# Minibinder changes against competence damage-inducible protein A

The binder covered an exposed β-strand and parts of the neighbouring helices on competence damage-inducible protein A from Dermatophilus congolensis. This surface offered free backbone groups, hydrophobic patches and charges of both signs.

Target sequence: MSGEVLVPAADVVAALLDAGQTVATAESLTGGLVVAGLTAVPGSSAVVRGGVCAYSSEVKARVVGVSQSALVTGAVNAEVAAELAVGAVRLFGAQWGVGTTGAAGPDPSEDAQVGTVFIAVHGPQGEVGCQTVVERLSLTGERGAIRFATVEAAFRLLRQRL

Starting binder, 85 residues: QPRVRVKLERNPDNPDLWNLIVSIPLTPEDDGGPPVRERFYPLKGKDEALARKAEEDAKGAENLKEFEAVVAQAKRDLAAAEAAQ

A model of the two together, with the target as the first chain:
Amino acid sequence: MSGEVLVPAADVVAALLDAGQTVATAESLTGGLVVAGLTAVPGSSAVVRGGVCAYSSEVKARVVGVSQSALVTGAVNAEVAAELAVGAVRLFGAQWGVGTTGAAGPDPSEDAQVGTVFIAVHGPQGEVGCQTVVERLSLTGERGAIRFATVEAAFRLLRQRL
Amino acid sequence: QPRVRVKLERNPDNPDLWNLIVSIPLTPEDDGGPPVRERFYPLKGKDEALARKAEEDAKGAENLKEFEAVVAQAKRDLAAAEAAQ
Repeated sequence: MSGEVLVPAADVVAALLDAGQTVATAESLTGGLVVAGLTAVPGSSAVVRGGVCAYSSEVKARVVGVSQSALVTGAVNAEVAAELAVGAVRLFGAQWGVGTTGAAGPDPSEDAQVGTVFIAVHGPQGEVGCQTVVERLSLTGERGAIRFATVEAAFRLLRQRL
Repeated sequence: QPRVRVKLERNPDNPDLWNLIVSIPLTPEDDGGPPVRERFYPLKGKDEALARKAEEDAKGAENLKEFEAVVAQAKRDLAAAEAAQ
């Protein structure tokens, strides 16, 4: 058994409702699909604060507040993903933030090979040492498959933190 | 049985930043298929010996909960060392 478990958006929404907590997203390669998946769940308006698609590096910096030092070698790295997640929390006033960045293809992006993605989750202060965690994945398949696999991984990572 | 590997990397562009990295395999198989999932836990501080101690302590953790407790303690220790400057 691979140890991979699919986590549907409904499970994430239910866990957030149980915790009385909210979530927001700052998404690059996924283009809003993470927050779209969450908002497709009936009742999600109680827990989803919002999301932003921050697709260019300039917008990541200006709108989400991603630092220039994180962007110095491009936007596909752990630091940018982390800052997207933290920025989502600040921008939307949520307890949880989800950040995504990566190279969905078909061409490499910002010196990253196609399928390289970073997902970050930032959460409440009760877990001080681990408030922000980032996962790097090496995904295969076409652009759409990479984008949807990233969404599934984001749900899994967020659910594990809840 | 999942095999968890731990390493510590210093950020080459910011020498006060470290990443404690946990590699989590998708399968127990390890043929030229390295871990496709890595978790990054940032640490901040100038004291390299404390950062290296965190790496050593994290290698002793038996599960993710123990691992994250080591990270939390390392963050406190590094912050205390910085404040003592």

All structures and binding effects were predicted from modelled interfaces, not measured.

At the start, the binder's third strand and the loop before it paired with the backbone of target Val134, Arg136 and Ser138. Each step changed the best design so far, called the reference. Residues belong to the binder unless identified as the target's.

## Step 1: Y41F/A72E/K75Q

This variant was predicted to bind less avidly than the reference. Tyr41, on the third strand, had rested against target Cys130 and Val133, while Ala72 and Lys75 on the second helix made little or no contact. The variant could not be placed reliably, leaving the loss unexplained, and it was dropped.

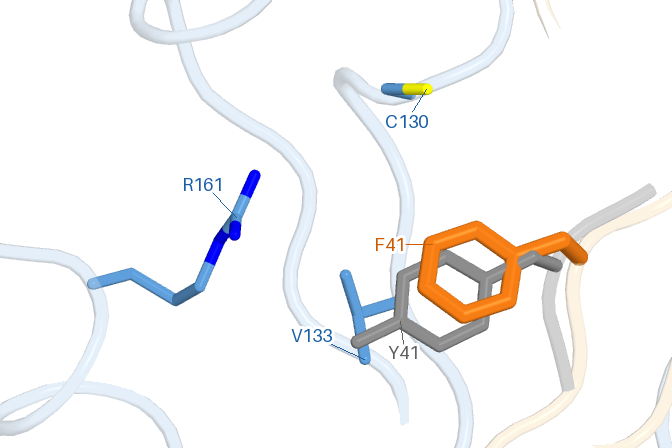
Y41F with target Cys130, Val133 and Arg161, showing the old side chain in gray, the new in orange and target residues in blue. These views use one predicted model apiece and draw its polar contacts as dashes; the text counts only contacts that most of the models share.

## Step 2: P25D/E38R/E68D

After these changes, the binder showed a large loss in predicted affinity, and the reference stood. Pro25 had made no lasting contact, but Glu38 and Glu68 had formed salt bridges with target Arg136 and Arg161, respectively. No dependable pose emerged. Arg38 may have been repelled by target Arg136, and the shorter Asp68 may have fallen short of its partner.

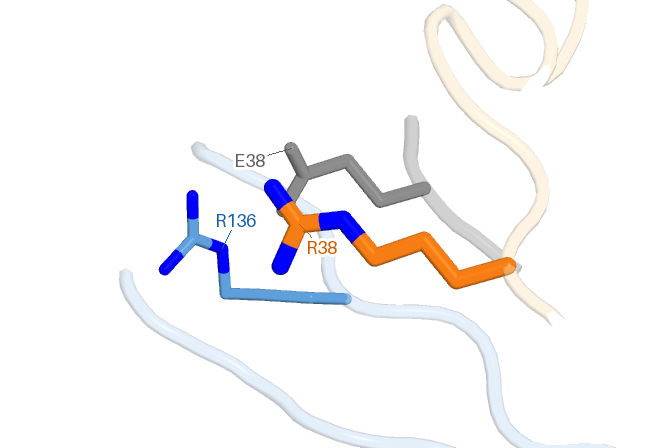
E38R laid onto the earlier pose, beside target Arg136.

## Step 3: T27S/F40W/Y41I

The computed effect was strongly unfavorable for binding, and nothing was kept. Thr27 had lacked a steady partner, whereas Phe40 had nestled against target Ala78, Phe118 and Val134. Tryptophan may have been too bulky there, or Ile41 a poor substitute for a ring, but the new pose was too uncertain to tell.

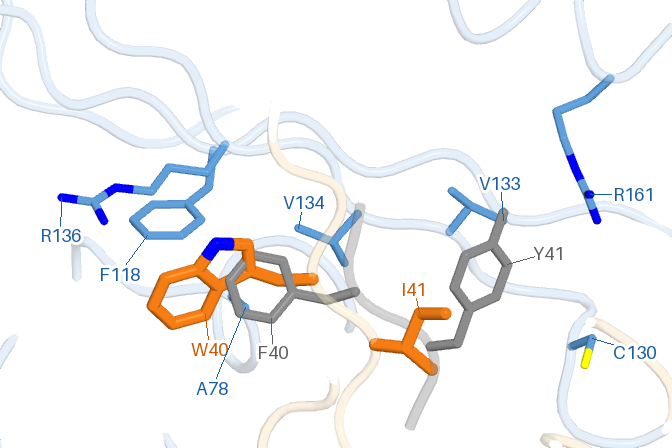
F40W/Y41I with target Ala78, Phe118, Cys130, Val133 and Val134.

## Step 4: R5S/E9V/V36D

This variant was expected to bind more avidly and became the reference. Positions 5 and 9, on the first strand, made no stable contact before or after. Loop residue Asp36 only grazed the target, losing the backbone hydrogen bond that Val36 had made to target Ser138.

The pose shifted: Pro12 and Asp13 reached target Ser69, Asn11 lost its hydrogen bond to target Glu79, and Asp31 approached the like-charged target Glu135. The new hold on target Ser69 may have helped, but no single change could be credited.

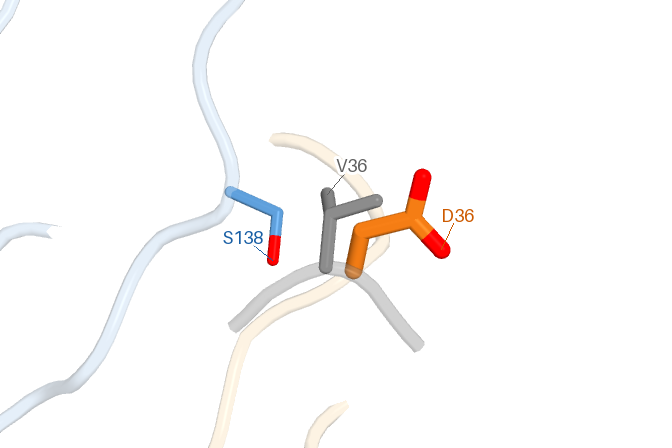
V36D beside target Ser138.

## Step 5: D36G/F40E/K75Q

Predicted affinity fell sharply after these changes, which were discarded. Asp36 and Lys75 had only brushed the target, making F40E the likeliest cause, since it put a charge where a ring had covered a hydrophobic patch. There was no reliable pose to confirm this.

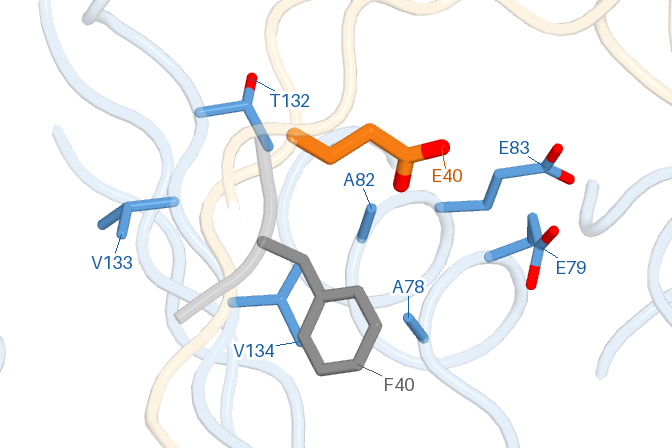
F40E laid onto the earlier pose, near target Ala78, Glu79 and Val134.

## Step 6: D47N/A72E/K75Q

The modelled effect was favorable for binding, and all three changes were carried forward. Loop position 47 stayed out of contact, but the second helix engaged more closely. Glu72 lay against target Gly129 and Cys130 and hydrogen-bonded to the former's backbone. Gln75 bonded to the backbone of target Gln131 and, along with Val71, leaned on target Cys130.

Ala72 and Lys75 had merely skimmed this stretch, so the new polar contacts plausibly explained the gain.

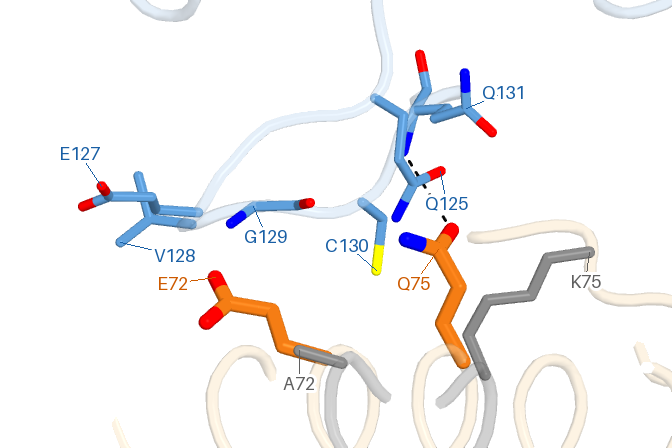
A72E/K75Q with target Gly129, Cys130 and Gln131.

## Step 7: Y41F/A51M/F67L

This variant was predicted to bind more avidly than the reference and replaced it. Lacking the hydroxyl, Phe41 kept contact with target Val133 but lost target Cys130. Helix positions 51 and 67 had no steady target partner in either form.

Gln75 gained hydrogen bonds to target Gln131 and the backbone of target Cys130, while Val71, Glu72 and Gln75 each lost some packing. The helix may have settled differently. Y41F had also been part of the loss in step 1, so its own contribution remained unclear.

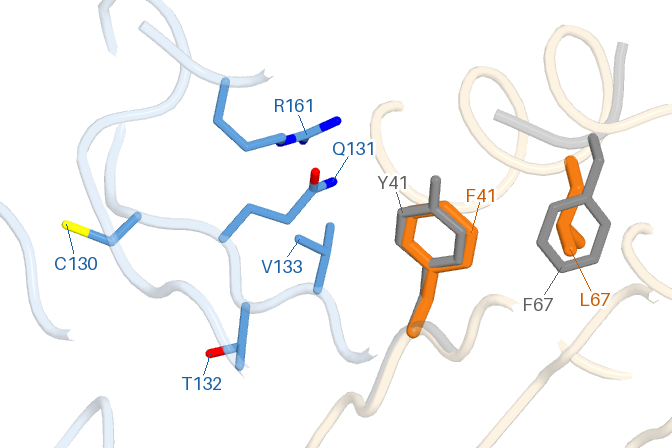
Y41F/F67L with target Cys130, Gln131 and Val133.

## Step 8: D13W/L26M/R39H

After these changes, the binder showed a large loss in computed affinity, and the reference stayed. Arg39 had formed a salt bridge with target Glu135 and a hydrogen bond with target Gln160. The shorter, mostly neutral His39 touched target Val133 and hydrogen-bonded to target Glu135, probably a weaker arrangement.

Met26 also lost leucine's contact with target Glu135, Trp13 traded hydrogen bonds to target Ser69 for packing, and Gln75 lost its hydrogen bonds. New polar contacts from Asn11 and Lys44 apparently did not compensate.

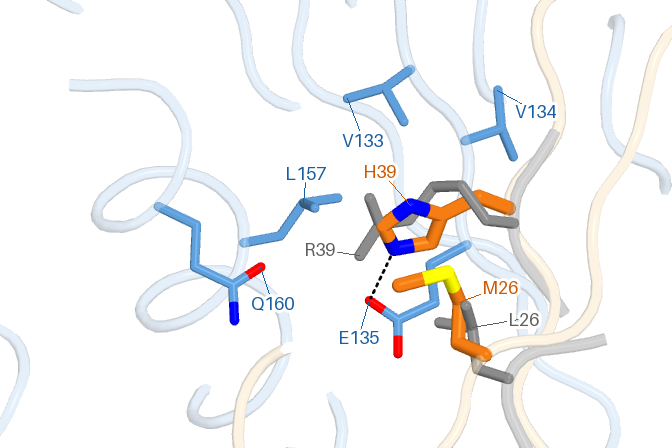
L26M/R39H with target Val133, Glu135 and Gln160.

## Step 9: P12Q/D36L/Q75T

The predicted effect was strongly unfavorable, and the variant was set aside. Gln12 lost proline's contact with target Ser69, and Leu36 lacked the backbone bond to target Ser138 that Asp36 had by then recovered. Thr75, perhaps too short, lost the bonds to target Cys130 and Gln131. The binder also shifted, parting Asp13 and Pro42 from the target, so no single cause stood out.

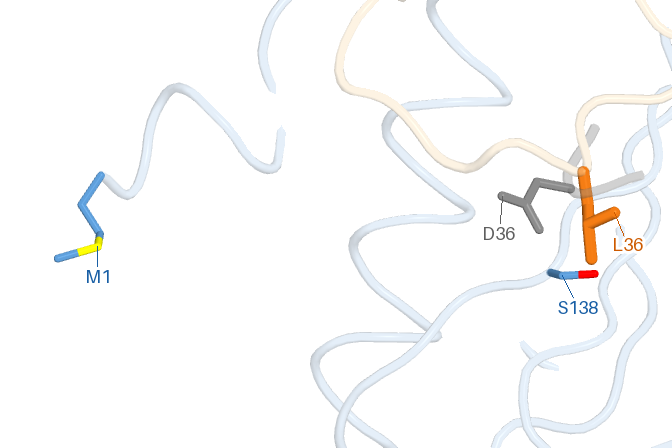
D36L with target Met1 and Ser138.

## Step 10: R37K/F40V/P42N

This variant was expected to bind far less avidly and was not kept. Lys37 preserved arginine's contacts, including the salt bridge to target Glu135. Val40 held the backbone pairing but no longer reached target Phe118 or Arg136, and polar Asn42 gave up proline's packing against target Thr132 and Val134. Reduced hydrophobic cover was the likely cost.

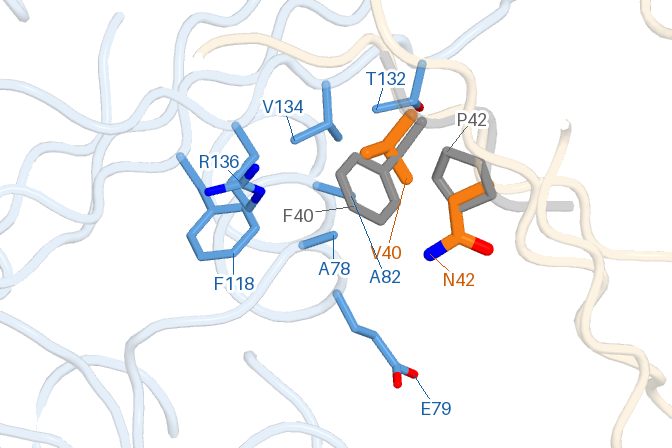
F40V/P42N with target Ala78, Phe118, Thr132 and Val134.

## Step 11: R37L/E38A/R39K

Modelled affinity dropped steeply after these changes, leaving the reference in place. Arg37, Glu38 and Arg39 had matched the opposite charges of target Glu135 and Arg136. The variant had no trustworthy pose, but leucine and alanine cannot form salt bridges, and Lys39 alone was presumably insufficient.

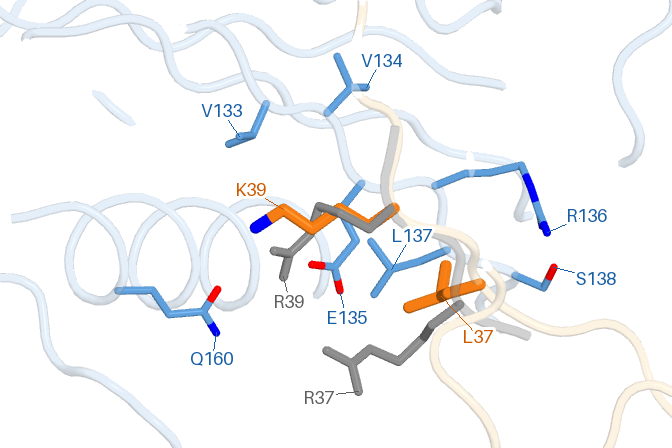
R37L/R39K laid onto the earlier pose, near target Glu135, Leu137 and Gln160.

## Step 12: R37Y/R39G/Q75Y

The computed effect was strongly unfavorable for binding, and the changes were dropped. Both positive partners of target Glu135 were gone, and a bulky ring replaced the hydrogen-bonding Gln75. Flexible glycine may also have loosened the strand, although the complex could not be modelled with confidence.

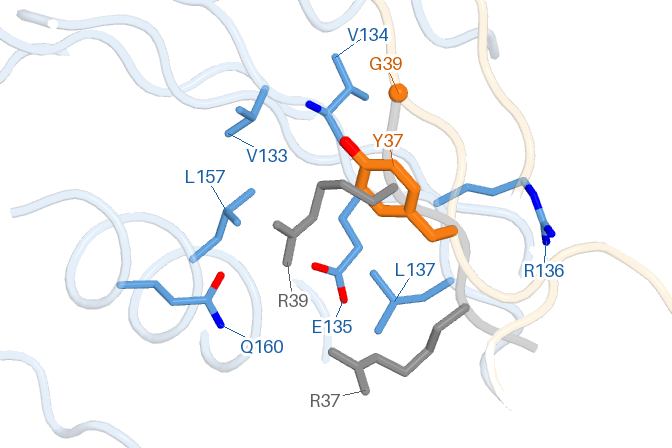
R37Y/R39G laid onto the earlier pose, near target Glu135, Leu137 and Gln160.

## Step 13: E38Q/F40I/E72L

This variant was predicted to bind about as well as the reference, which was retained. Gln38 exchanged the salt bridge with target Arg136 for packing and kept the backbone bond. Ile40, unlike valine, still reached target Phe118, suggesting that a large enough aliphatic group could stand in for the ring.

Leu72 swapped a hydrogen bond to target Gln125 for contact with target Val128 and Gly129. Gln75 lost its hydrogen bonds, perhaps offset by Phe41 and Glu68 meeting target Cys130.

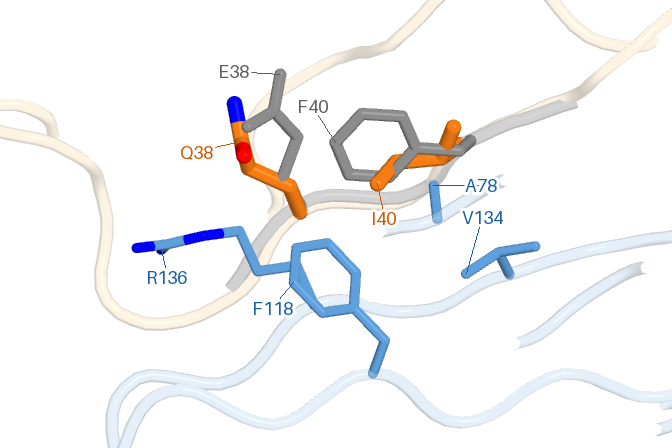
E38Q/F40I with target Ala78, Phe118, Val134 and Arg136.

## Step 14: F41Y/P42F/E72A

After these changes, predicted affinity was roughly level with the reference, which stayed. Tyr41 regained target Cys130. Phe42 extended proline's packing to target Ala78, Glu79 and Ala82 and added a backbone bond to target Thr132, while Asp31 formed a salt bridge with target Arg156. Ala72 lost the bond to target Gln125. The contacts did not show why the additions brought no net gain.

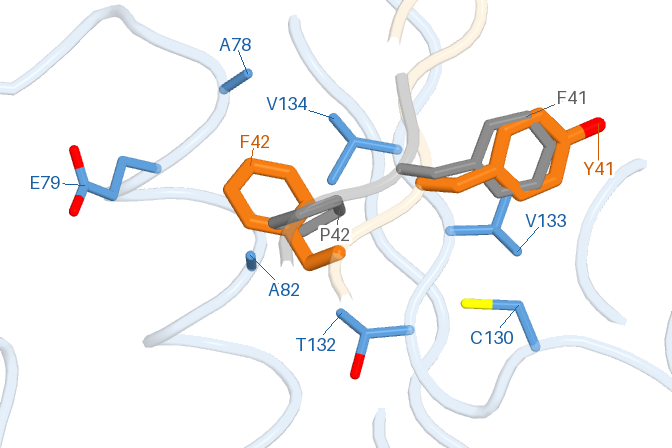
F41Y/P42F with target Ala78, Ala82, Cys130 and Thr132.

## Step 15: D13Y/R39Y/E68K

The modelled effect was strongly unfavorable for binding, and the variant was discarded. It adopted a different pose, with Tyr13 at target Val66 and Ser67 instead of Ser69, and Tyr39 against target Cys130 and Val133. The salt bridges from positions 39 and 68 were gone, and Lys68 may have been repelled by target Arg161.

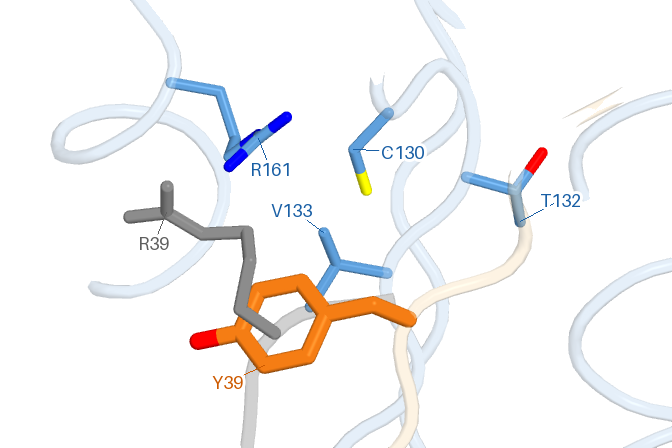
R39Y with the old binder laid onto the new pose, near target Cys130, Val133 and Arg161.

## The R5S/E9V/V36D/Y41F/D47N/A51M/F67L/A72E/K75Q design

The best design overall came from step 7 and included the changes from steps 4 and 6. It was predicted to bind far better than the start, through a confidently modelled interface.

Final sequence: QPRVSVKLVRNPDNPDLWNLIVSIPLTPEDDGGPPDRERFFPLKGKNEALMRKAEEDAKGAENLKELEAVVEQAQRDLAAAEAAQ

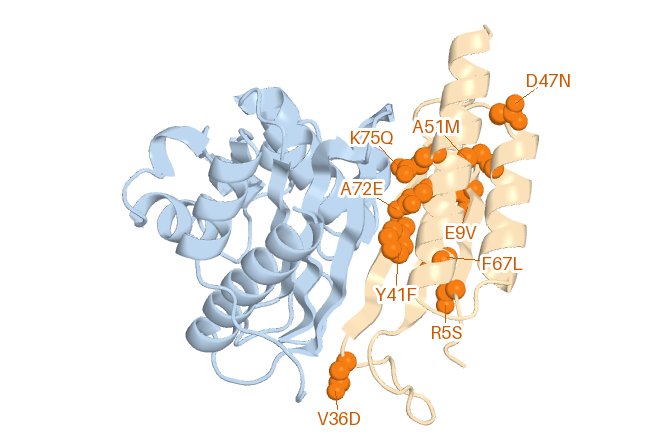
The final complex, with the target pale blue, the binder pale orange and side chains that differ from the start as orange spheres.

## What the target wanted from a binder

The predictions favored backbone pairing from positions 36, 38 and 40 to target Ser138, Arg136 and Val134. Along that strand they favored a positive residue at 37 and arginine at 39 facing target Glu135, and glutamate at 38, with glutamine tolerated. Position 40 suited phenylalanine or isoleucine reaching target Phe118, 41 an aromatic ring, and 42 proline or phenylalanine.

On the flanks, the favored design set Pro12 and Asp13 against target Ser69, Lys44 opposite target Glu83, Glu68 opposite target Arg161, and Gln75 beside target Cys130 and Gln131. Position 72 was more permissive.

Because changes came in groups, these preferences were inferences. The predictions argued against removing the positive charges at 37 and 39, reversing the charge at 38 or 68, shortening Gln75, and placing a small, charged or oversized side chain at 40.